# Side-chain replacements in a nanobody against a DUF4936 protein

The target is a DUF4936 domain-containing protein from Burkholderiales.

Target sequence: MSVQLYVYYRVADENVDTALIAFRKARVEAPIELLHRPEPDAEGRWTWMEIYPEGWTHREPQVAAAMAQWLASERKVERFEMLG

Starting nanobody, numbered sequentially along the chain: EVQLVESGGGLVQPGGSLRLSCAASGFTISDDYMSWVRQAPGKGLEWIGRIYDDGSISYNPSLKSLVTISRDNSKNTLYLQMNSLRAEDTATYYCARMRVTRRGGWYKINNNFYWGQGTTVTVSS

This is the structural model for those sequences.
Amino acid sequence: MSVQLYVYYRVADENVDTALIAFRKARVEAPIELLHRPEPDAEGRWTWMEIYPEGWTHREPQVAAAMAQWLASERKVERFEMLG
Amino acid sequence: EVQLVESGGGLVQPGGSLRLSCAASGFTISDDYMSWVRQAPGKGLEWIGRIYDDGSISYNPSLKSLVTISRDNSKNTLYLQMNSLRAEDTATYYCARMRVTRRGGWYKINNNFYWGQGTTVTVSS
Repeated sequence: MSVQLYVYYRVADENVDTALIAFRKARVEAPIELLHRPEPDAEGRWTWMEIYPEGWTHREPQVAAAMAQWLASERKVERFEMLG
Repeated sequence: EVQLVESGGGLVQPGGSLRLSCAASGFTISDDYMSWVRQAPGKGLEWIGRIYDDGSISYNPSLKSLVTISRDNSKNTLYLQMNSLRAEDTATYYCARMRVTRRGGWYKINNNFYWGQGTTVTVSS
């Protein structure tokens, strides 16, 4: 059974660059992808998504800890199980 | 090879003005998001502003009245104009590249996040 994580949160425009630095430091070598929606929300905050491939989901707590101070929203974690 | 080279720093008196340059090579600056950030001695990083691929600009609200970001695509160069400089503006100033690619309804932020070596601005009488 394989699992991926999709993690969503918002980042205020002024924190984007520092949040990216924190993400890259916490990710280290893990092939965790980072994406954002093309439009900010009504409050000028960007929705980011982290994608944890199978075999790398155990890295999520360390990334969560590093990112916590830069979030402008709740961190939402969705688990996806892949059926063979 | 991607390179970012900041220049234009130096010693300036309070109330003065300075224009910083960031010469980019190895990529086209209008294809990516480009930012100015700074770090004062003993302090963390402070975001100044970002110019997006479509030319729109977002500024740190606390600095918006003092700075202007622009780019010259024919010279592949990003600029930061700073006015009414104060002692607290003493810092090393960096430009940064954030490469993005479209992926469906999302933009993927690539690992090619580059910083230059920085240019130092000292505001002192």

All structures and effects described here are computed predictions for the binding interface, not measurements.

## I109V

The first design shortens Ile109 in the binder's CDR3, which lies against target Leu20, Leu34 and His36 and pairs its backbone with Leu34. It ranks lower than the starting sequence, which remains the template. No reliable pose emerges, but valine may be too short to fill this largely hydrophobic patch.

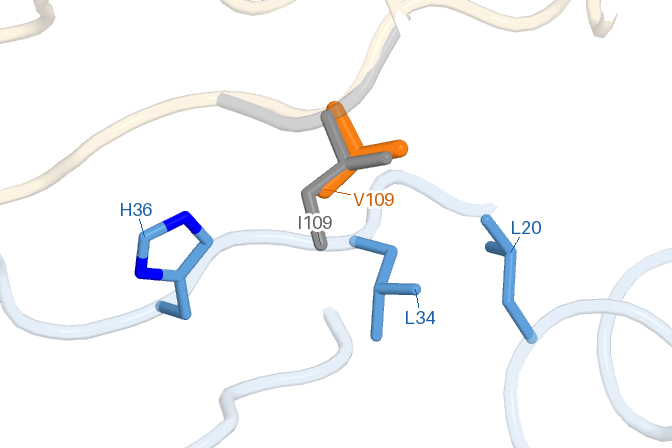
I109V beside target Leu20, Leu34 and His36, with the old side chain gray, the new one orange and target residues blue. Only one of the repeated predictions is pictured each time, with dashes for its possible hydrogen bonds; the description keeps to bonds found in a majority of the models.

## F113Q

Glutamine replaces CDR3 Phe113, which rests on target Leu20 and Arg24. Predicted affinity increases, and this design becomes the template. Gln113 keeps only the Leu20 contact, so the contacts do not explain the gain.

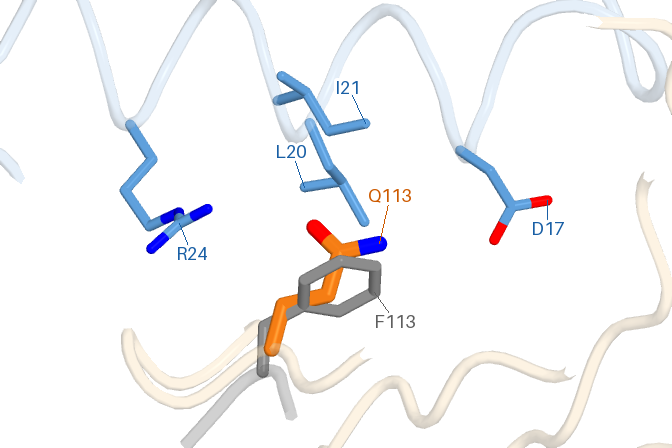
F113Q with target Asp17, Leu20, Ile21 and Arg24.

## Y52L+V100Y+G105L

Tyr52 in CDR2 hydrogen-bonds to target Asp13. In CDR3, Val100 grazes target His36, and the Gly105 backbone bonds to target Arg37. With all three replaced, the design scores far below the template. Its placement is uncertain, and the loss cannot be assigned to any one replacement.

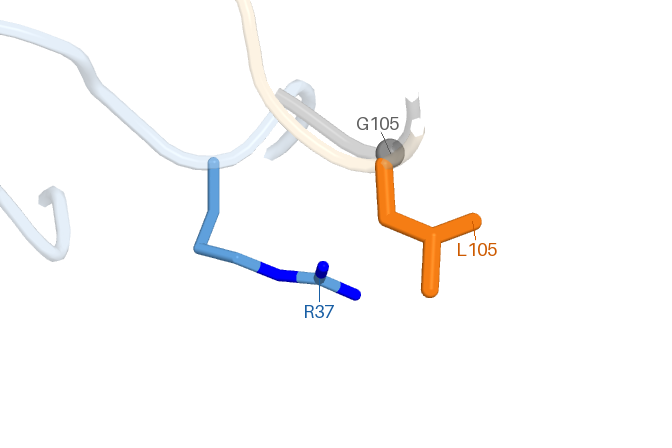
G105L beside target Arg37.

## W106Y+Y107N+Q113M

Three CDR3 residues change. Trp106 contacts target Tyr8, Leu35, His36, Arg37, Thr47 and Met49; Tyr107 lies on target His36 and Pro38, pairing backbones with His36; and Gln113 touches target Leu20. Predicted affinity is much lower. There is no dependable pose to inspect, though shrinking two adjacent aromatics plausibly removes considerable packing.

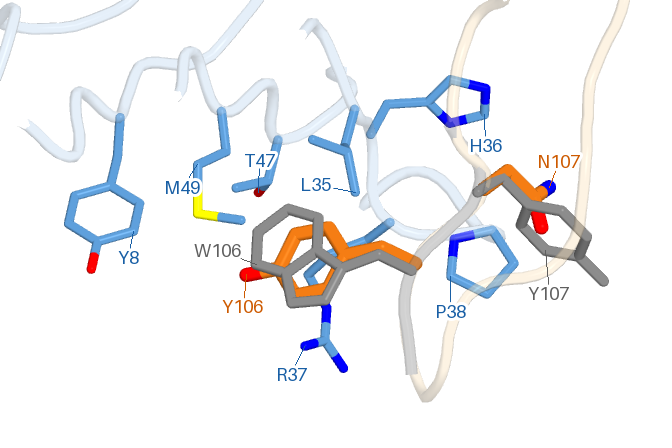
W106Y+Y107N among target Tyr8, Leu35 to Pro38, Thr47 and Met49.

## N111L

Leucine takes the place of CDR3 Asn111, which touches and hydrogen-bonds to target Arg27. The replacement is predicted to boost binding and joins F113Q in the template. Leu111 nestles against target Phe23, Arg24, Arg27 and Leu34, and its backbone bonds to Arg24. A nonpolar side chain probably suits this surface of hydrophobic residues and aliphatic arginine stems.

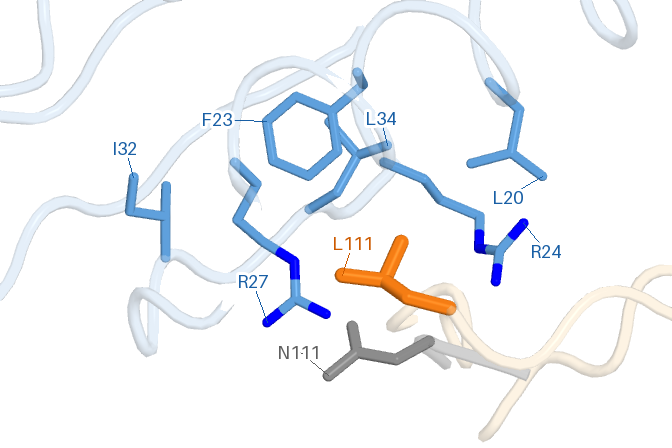
N111L with target Phe23, Arg24, Arg27 and Leu34.

## S35Y

Ser35 in CDR1, a hydrogen-bond partner of target Asp17, becomes tyrosine. The design ranks far lower. Tyr35 touches Asp17 without the bond, while the binder's framework loses packing against target Asp13, Glu14 and Thr18. The bulky ring appears to displace the binder where a small hydroxyl side chain fits.

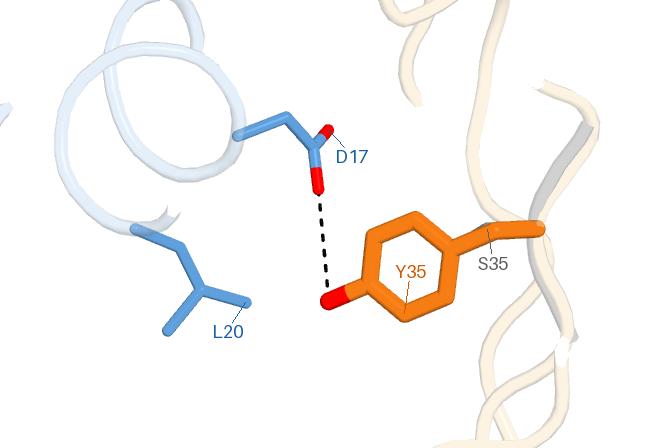
S35Y near target Asp17 and Leu20, with the old binder superposed on the new pose.

## Y33F+R50P+W106A

Tyr33 in CDR1 hydrogen-bonds to target His36, Arg50 in CDR2 forms salt bridges with target Asp13 and Asp17, and Trp106 in CDR3 covers the target strands around Leu35 and Met49. Replacing them together sharply decreases predicted affinity. The binder cannot be placed reliably, and the missing hydroxyl, charge and indole could each contribute.

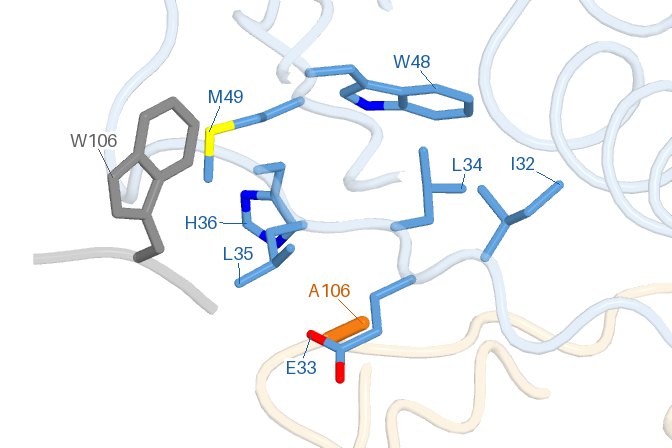
W106A superposed on the earlier pose, with target Ile32 to His36, Trp48 and Met49.

## Y52F

This replacement removes the hydroxyl of binder Tyr52, which in the current template bonds to target Asp13 and Trp46 and leans on the latter. Predicted affinity is about the same, and the template is retained. Phe52 still meets Trp46, suggesting that the hydrogen bonds add little.

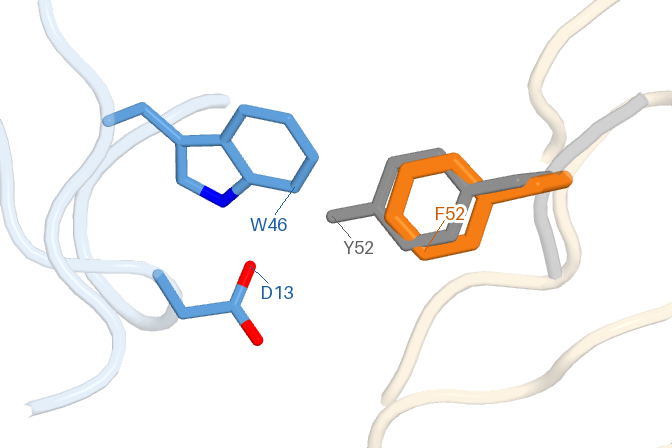
Y52F with target Asp13 and Trp46.

## M98F+R103N+Y107F

Within CDR3, Met98 touches target Val16 and Leu20, Arg103 forms a salt bridge with target Glu33 and touches Leu35, and Tyr107 lies along target His36 and Pro38. The triple replacement scores far below the template and yields no trustworthy pose. Crowding at position 98 or loss of the salt bridge could be responsible, but neither is isolated.

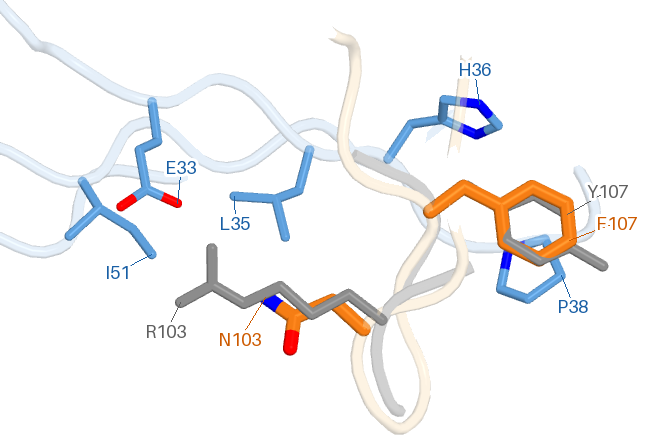
R103N+Y107F near target Glu33, Leu35, His36 and Pro38.

## W106T

Binder Trp106, which reaches from target Leu35 across to Tyr8 and Met49, is exchanged for threonine. This is predicted to diminish binding greatly. Thr106 reaches only Leu35, and the neighboring Gly105 loses its backbone bond to target Arg37. The broad indole probably both covers the strands and steadies the loop.

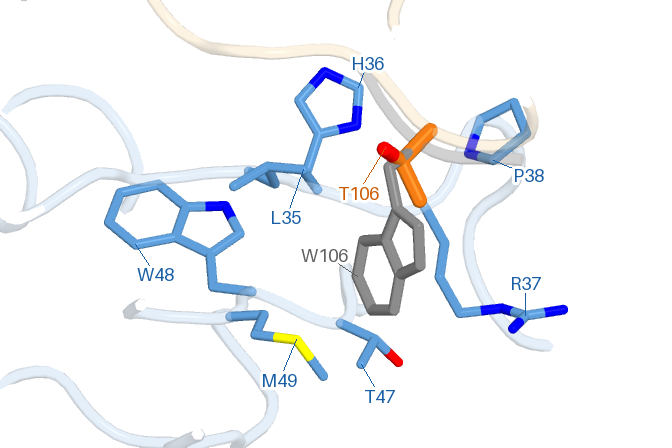
W106T with target Leu35 to Pro38 and Thr47 to Met49.

## Y33F

Binder Tyr33, which both touches and hydrogen-bonds to target His36, now becomes phenylalanine on its own. The design ranks far lower. The ring still meets His36, but the bond is gone, as are the contacts of binder Ile109 with target Trp48 and binder Gln113 with target Leu20. In this template, the hydroxyl may help align the interface.

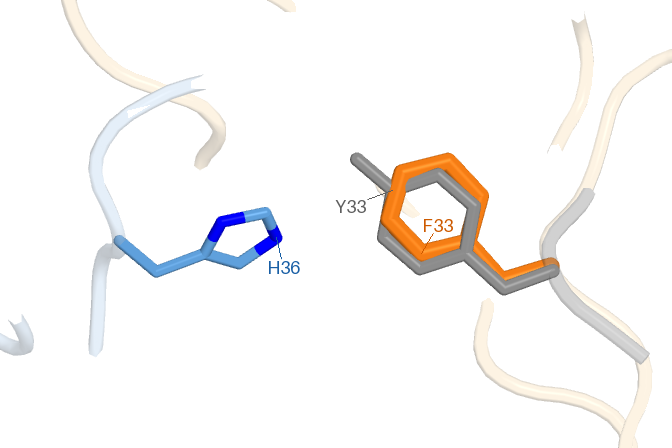
Y33F beside target His36.

## K108L+L111N+Q113Y

In CDR3, Lys108 pairs with the charge of target Glu33 and touches Leu35, Leu111 occupies the patch around target Phe23, and Gln113 meets target Leu20. The combined design ranks about level with the template and is not carried forward. Leu108 keeps the packing without the salt bridge, and Asn111 trades hydrophobic contacts for a bond to target Arg27. Tyr113 bonds to target Asp17 and lies on Leu20, Ile21 and Arg24, so gains and losses may cancel.

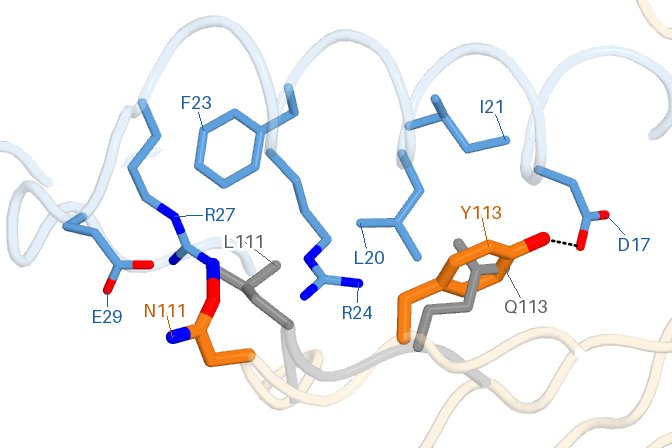
L111N+Q113Y with target Asp17, Leu20, Ile21, Phe23, Arg24 and Arg27.

## G105S+K108D+Q113F

This design alters binder Gly105, whose backbone bonds to target Arg37, along with Lys108, paired with target Glu33, and Gln113, resting on target Leu20. Predicted affinity is higher, making it the new template.

Ser105 only brushes target Pro38, and Asp108 touches target Leu35 while sitting near the like charge of Glu33. The restored Phe113 contacts target Leu20 and Ile21 and bonds through its backbone to Arg24. In the framework, Leu45 gains target Ile21 and Trp70 and Trp47 bonds to target Asp17, while Tyr33 in CDR1 leaves target His36. A shift in seating may outweigh the charge repulsion, although no single replacement can be credited.

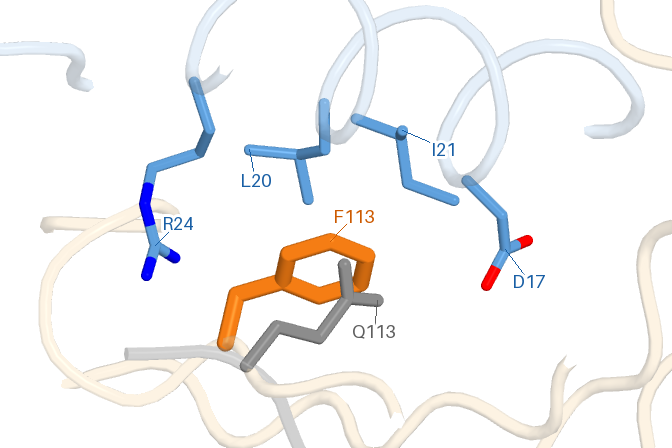
Q113F with target Asp17, Leu20, Ile21 and Arg24.

## D108L

Leucine replaces binder Asp108, next to target Glu33 and Leu35. Predicted affinity decreases. Leu108 touches both, and binder Tyr33 regains target His36, but framework Leu45 loses target Thr18, Ile21 and Trp70. That packing may matter more than relief of the repulsion.

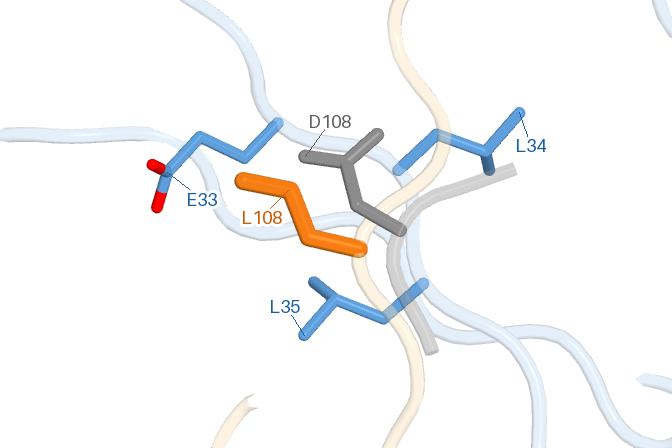
D108L beside target Glu33, Leu34 and Leu35.

## R50H+M98L+W106Y

The binder residues replaced here are Arg50, bridging target Asp13 and Asp17, Met98, touching target Val16, and Trp106, spread across the target's strands. The design scores far below the template. Its pose is unresolved, but a shorter, mostly neutral histidine is unlikely to sustain both salt bridges, and the other replacements may add to the loss.

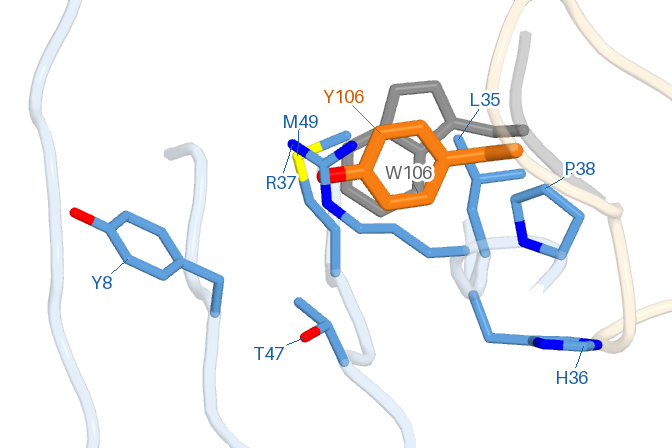
W106Y among target Tyr8, Leu35 to Pro38, Thr47 and Met49.

## Y52K+W106Y+N110E

Binder Tyr52 bonds to target Asp13, Trp106 covers the strand surface, and Asn110 in CDR3 lies against target Phe23 and Leu34. With these three replaced, the design ranks lower. Lys52 finds no stable partner, Tyr106 misses target Tyr8 and Thr47, and binder Ile109 loses its backbone pairing with target Leu34. Glu110 gains salt bridges to target Arg24 and Arg27, apparently too little to compensate.

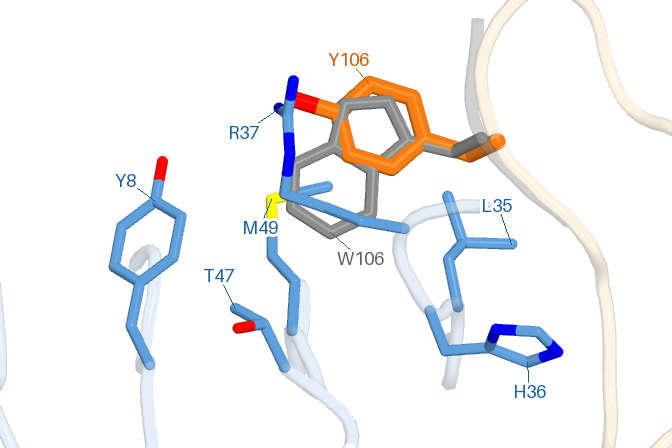
W106Y with target Tyr8, Leu35 to Arg37, Thr47 and Met49.

## D108R+N110D+F113D

Charges change at binder Asp108, near target Glu33, at Asn110, on target Phe23 and Leu34, and at Phe113, on target Leu20 and Ile21. Predicted affinity is essentially unchanged, so the template stays. Arg108 forms a salt bridge with target Glu33 and Asp113 with target Arg24, which Asp110 scarcely reaches. These pairs and the renewed bond from binder Tyr33 to target His36 may offset packing lost at binder positions 45, 110 and 113.

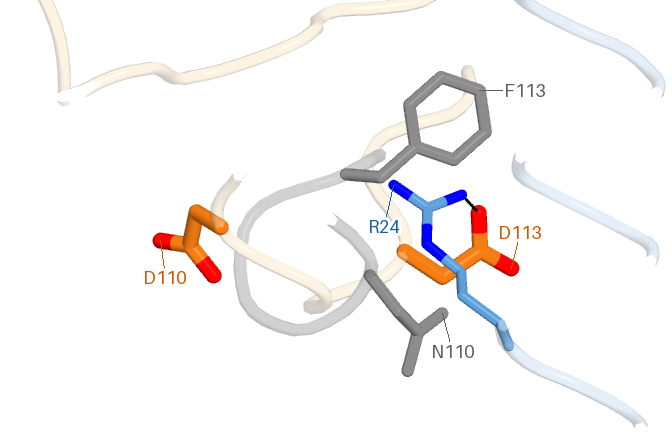
N110D+F113D near target Arg24, with the old binder superposed on the new pose.

## D108Y

Binder Asp108, lying on target Leu35 beside Glu33, becomes tyrosine. The replacement is predicted to diminish binding greatly. Tyr108 touches only Glu33, and despite some new packing elsewhere, binder Leu45, Ile109 and Asn110 lose target Trp70, Trp48 and Phe23, respectively. The ring may unsettle the adjoining stretch of CDR3.

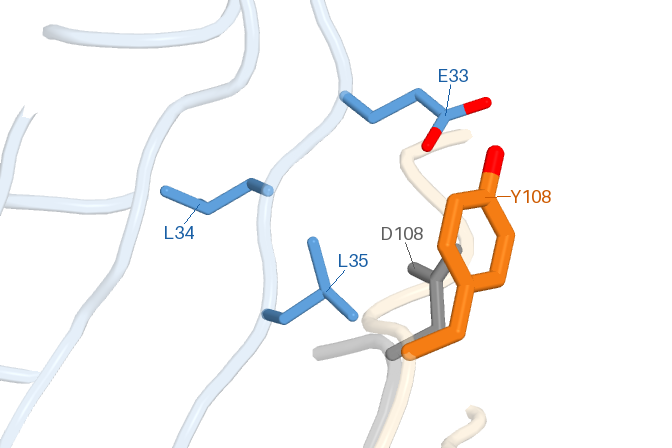
D108Y beside target Glu33, Leu34 and Leu35.

## G105S+K108D+N111L

The best design overall carries G105S+K108D+N111L, with position 113 back at phenylalanine. It ranks far higher than the starting nanobody, and its interface is predicted with confidence.

Final sequence: EVQLVESGGGLVQPGGSLRLSCAASGFTISDDYMSWVRQAPGKGLEWIGRIYDDGSISYNPSLKSLVTISRDNSKNTLYLQMNSLRAEDTATYYCARMRVTRRGSWYDINLNFYWGQGTTVTVSS

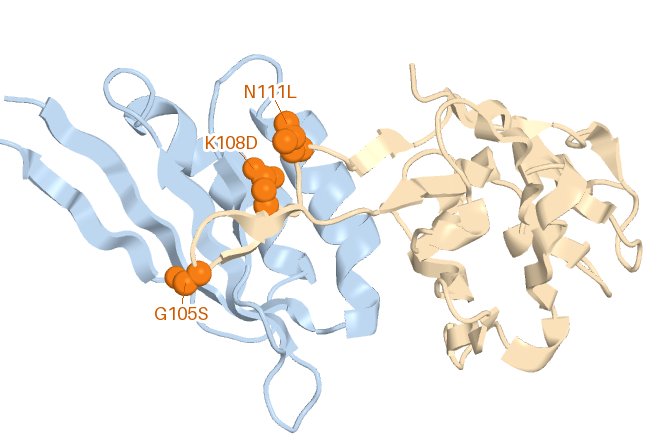
The final complex, with the target pale blue, the binder pale orange and side chains that differ from the start as orange spheres.

The predictions favor a CDR3 that pairs its backbone with target His36 and Leu34 through Tyr107 and Ile109. They call for tryptophan at 106 to cover the strands, isoleucine over valine at 109, and leucine over asparagine at 111, although that leucine's contacts are not evident in the final complex.

On the target's helical surface, Asp13 and Asp17 are best met by the binder's positive Arg50 and small, polar Ser35, while binder Leu45, Phe113 and Trp115 gather around target Ile21. The hydroxyl of binder Tyr52 appears dispensable. That of Tyr33 is safer kept, since removing it is costly in a template where it bonds to target His36.

Binder positions 108 and 113 depend on context. Position 113 accepts aromatic or polar side chains, and in the final template aspartate at 108 scores above leucine and far above tyrosine despite the nearby negative charge. The predictions most clearly disfavor a bulky ring at 35 or 108 and a small side chain at 106, and they suggest that new salt bridges bring no net gain when packing is given up alongside them.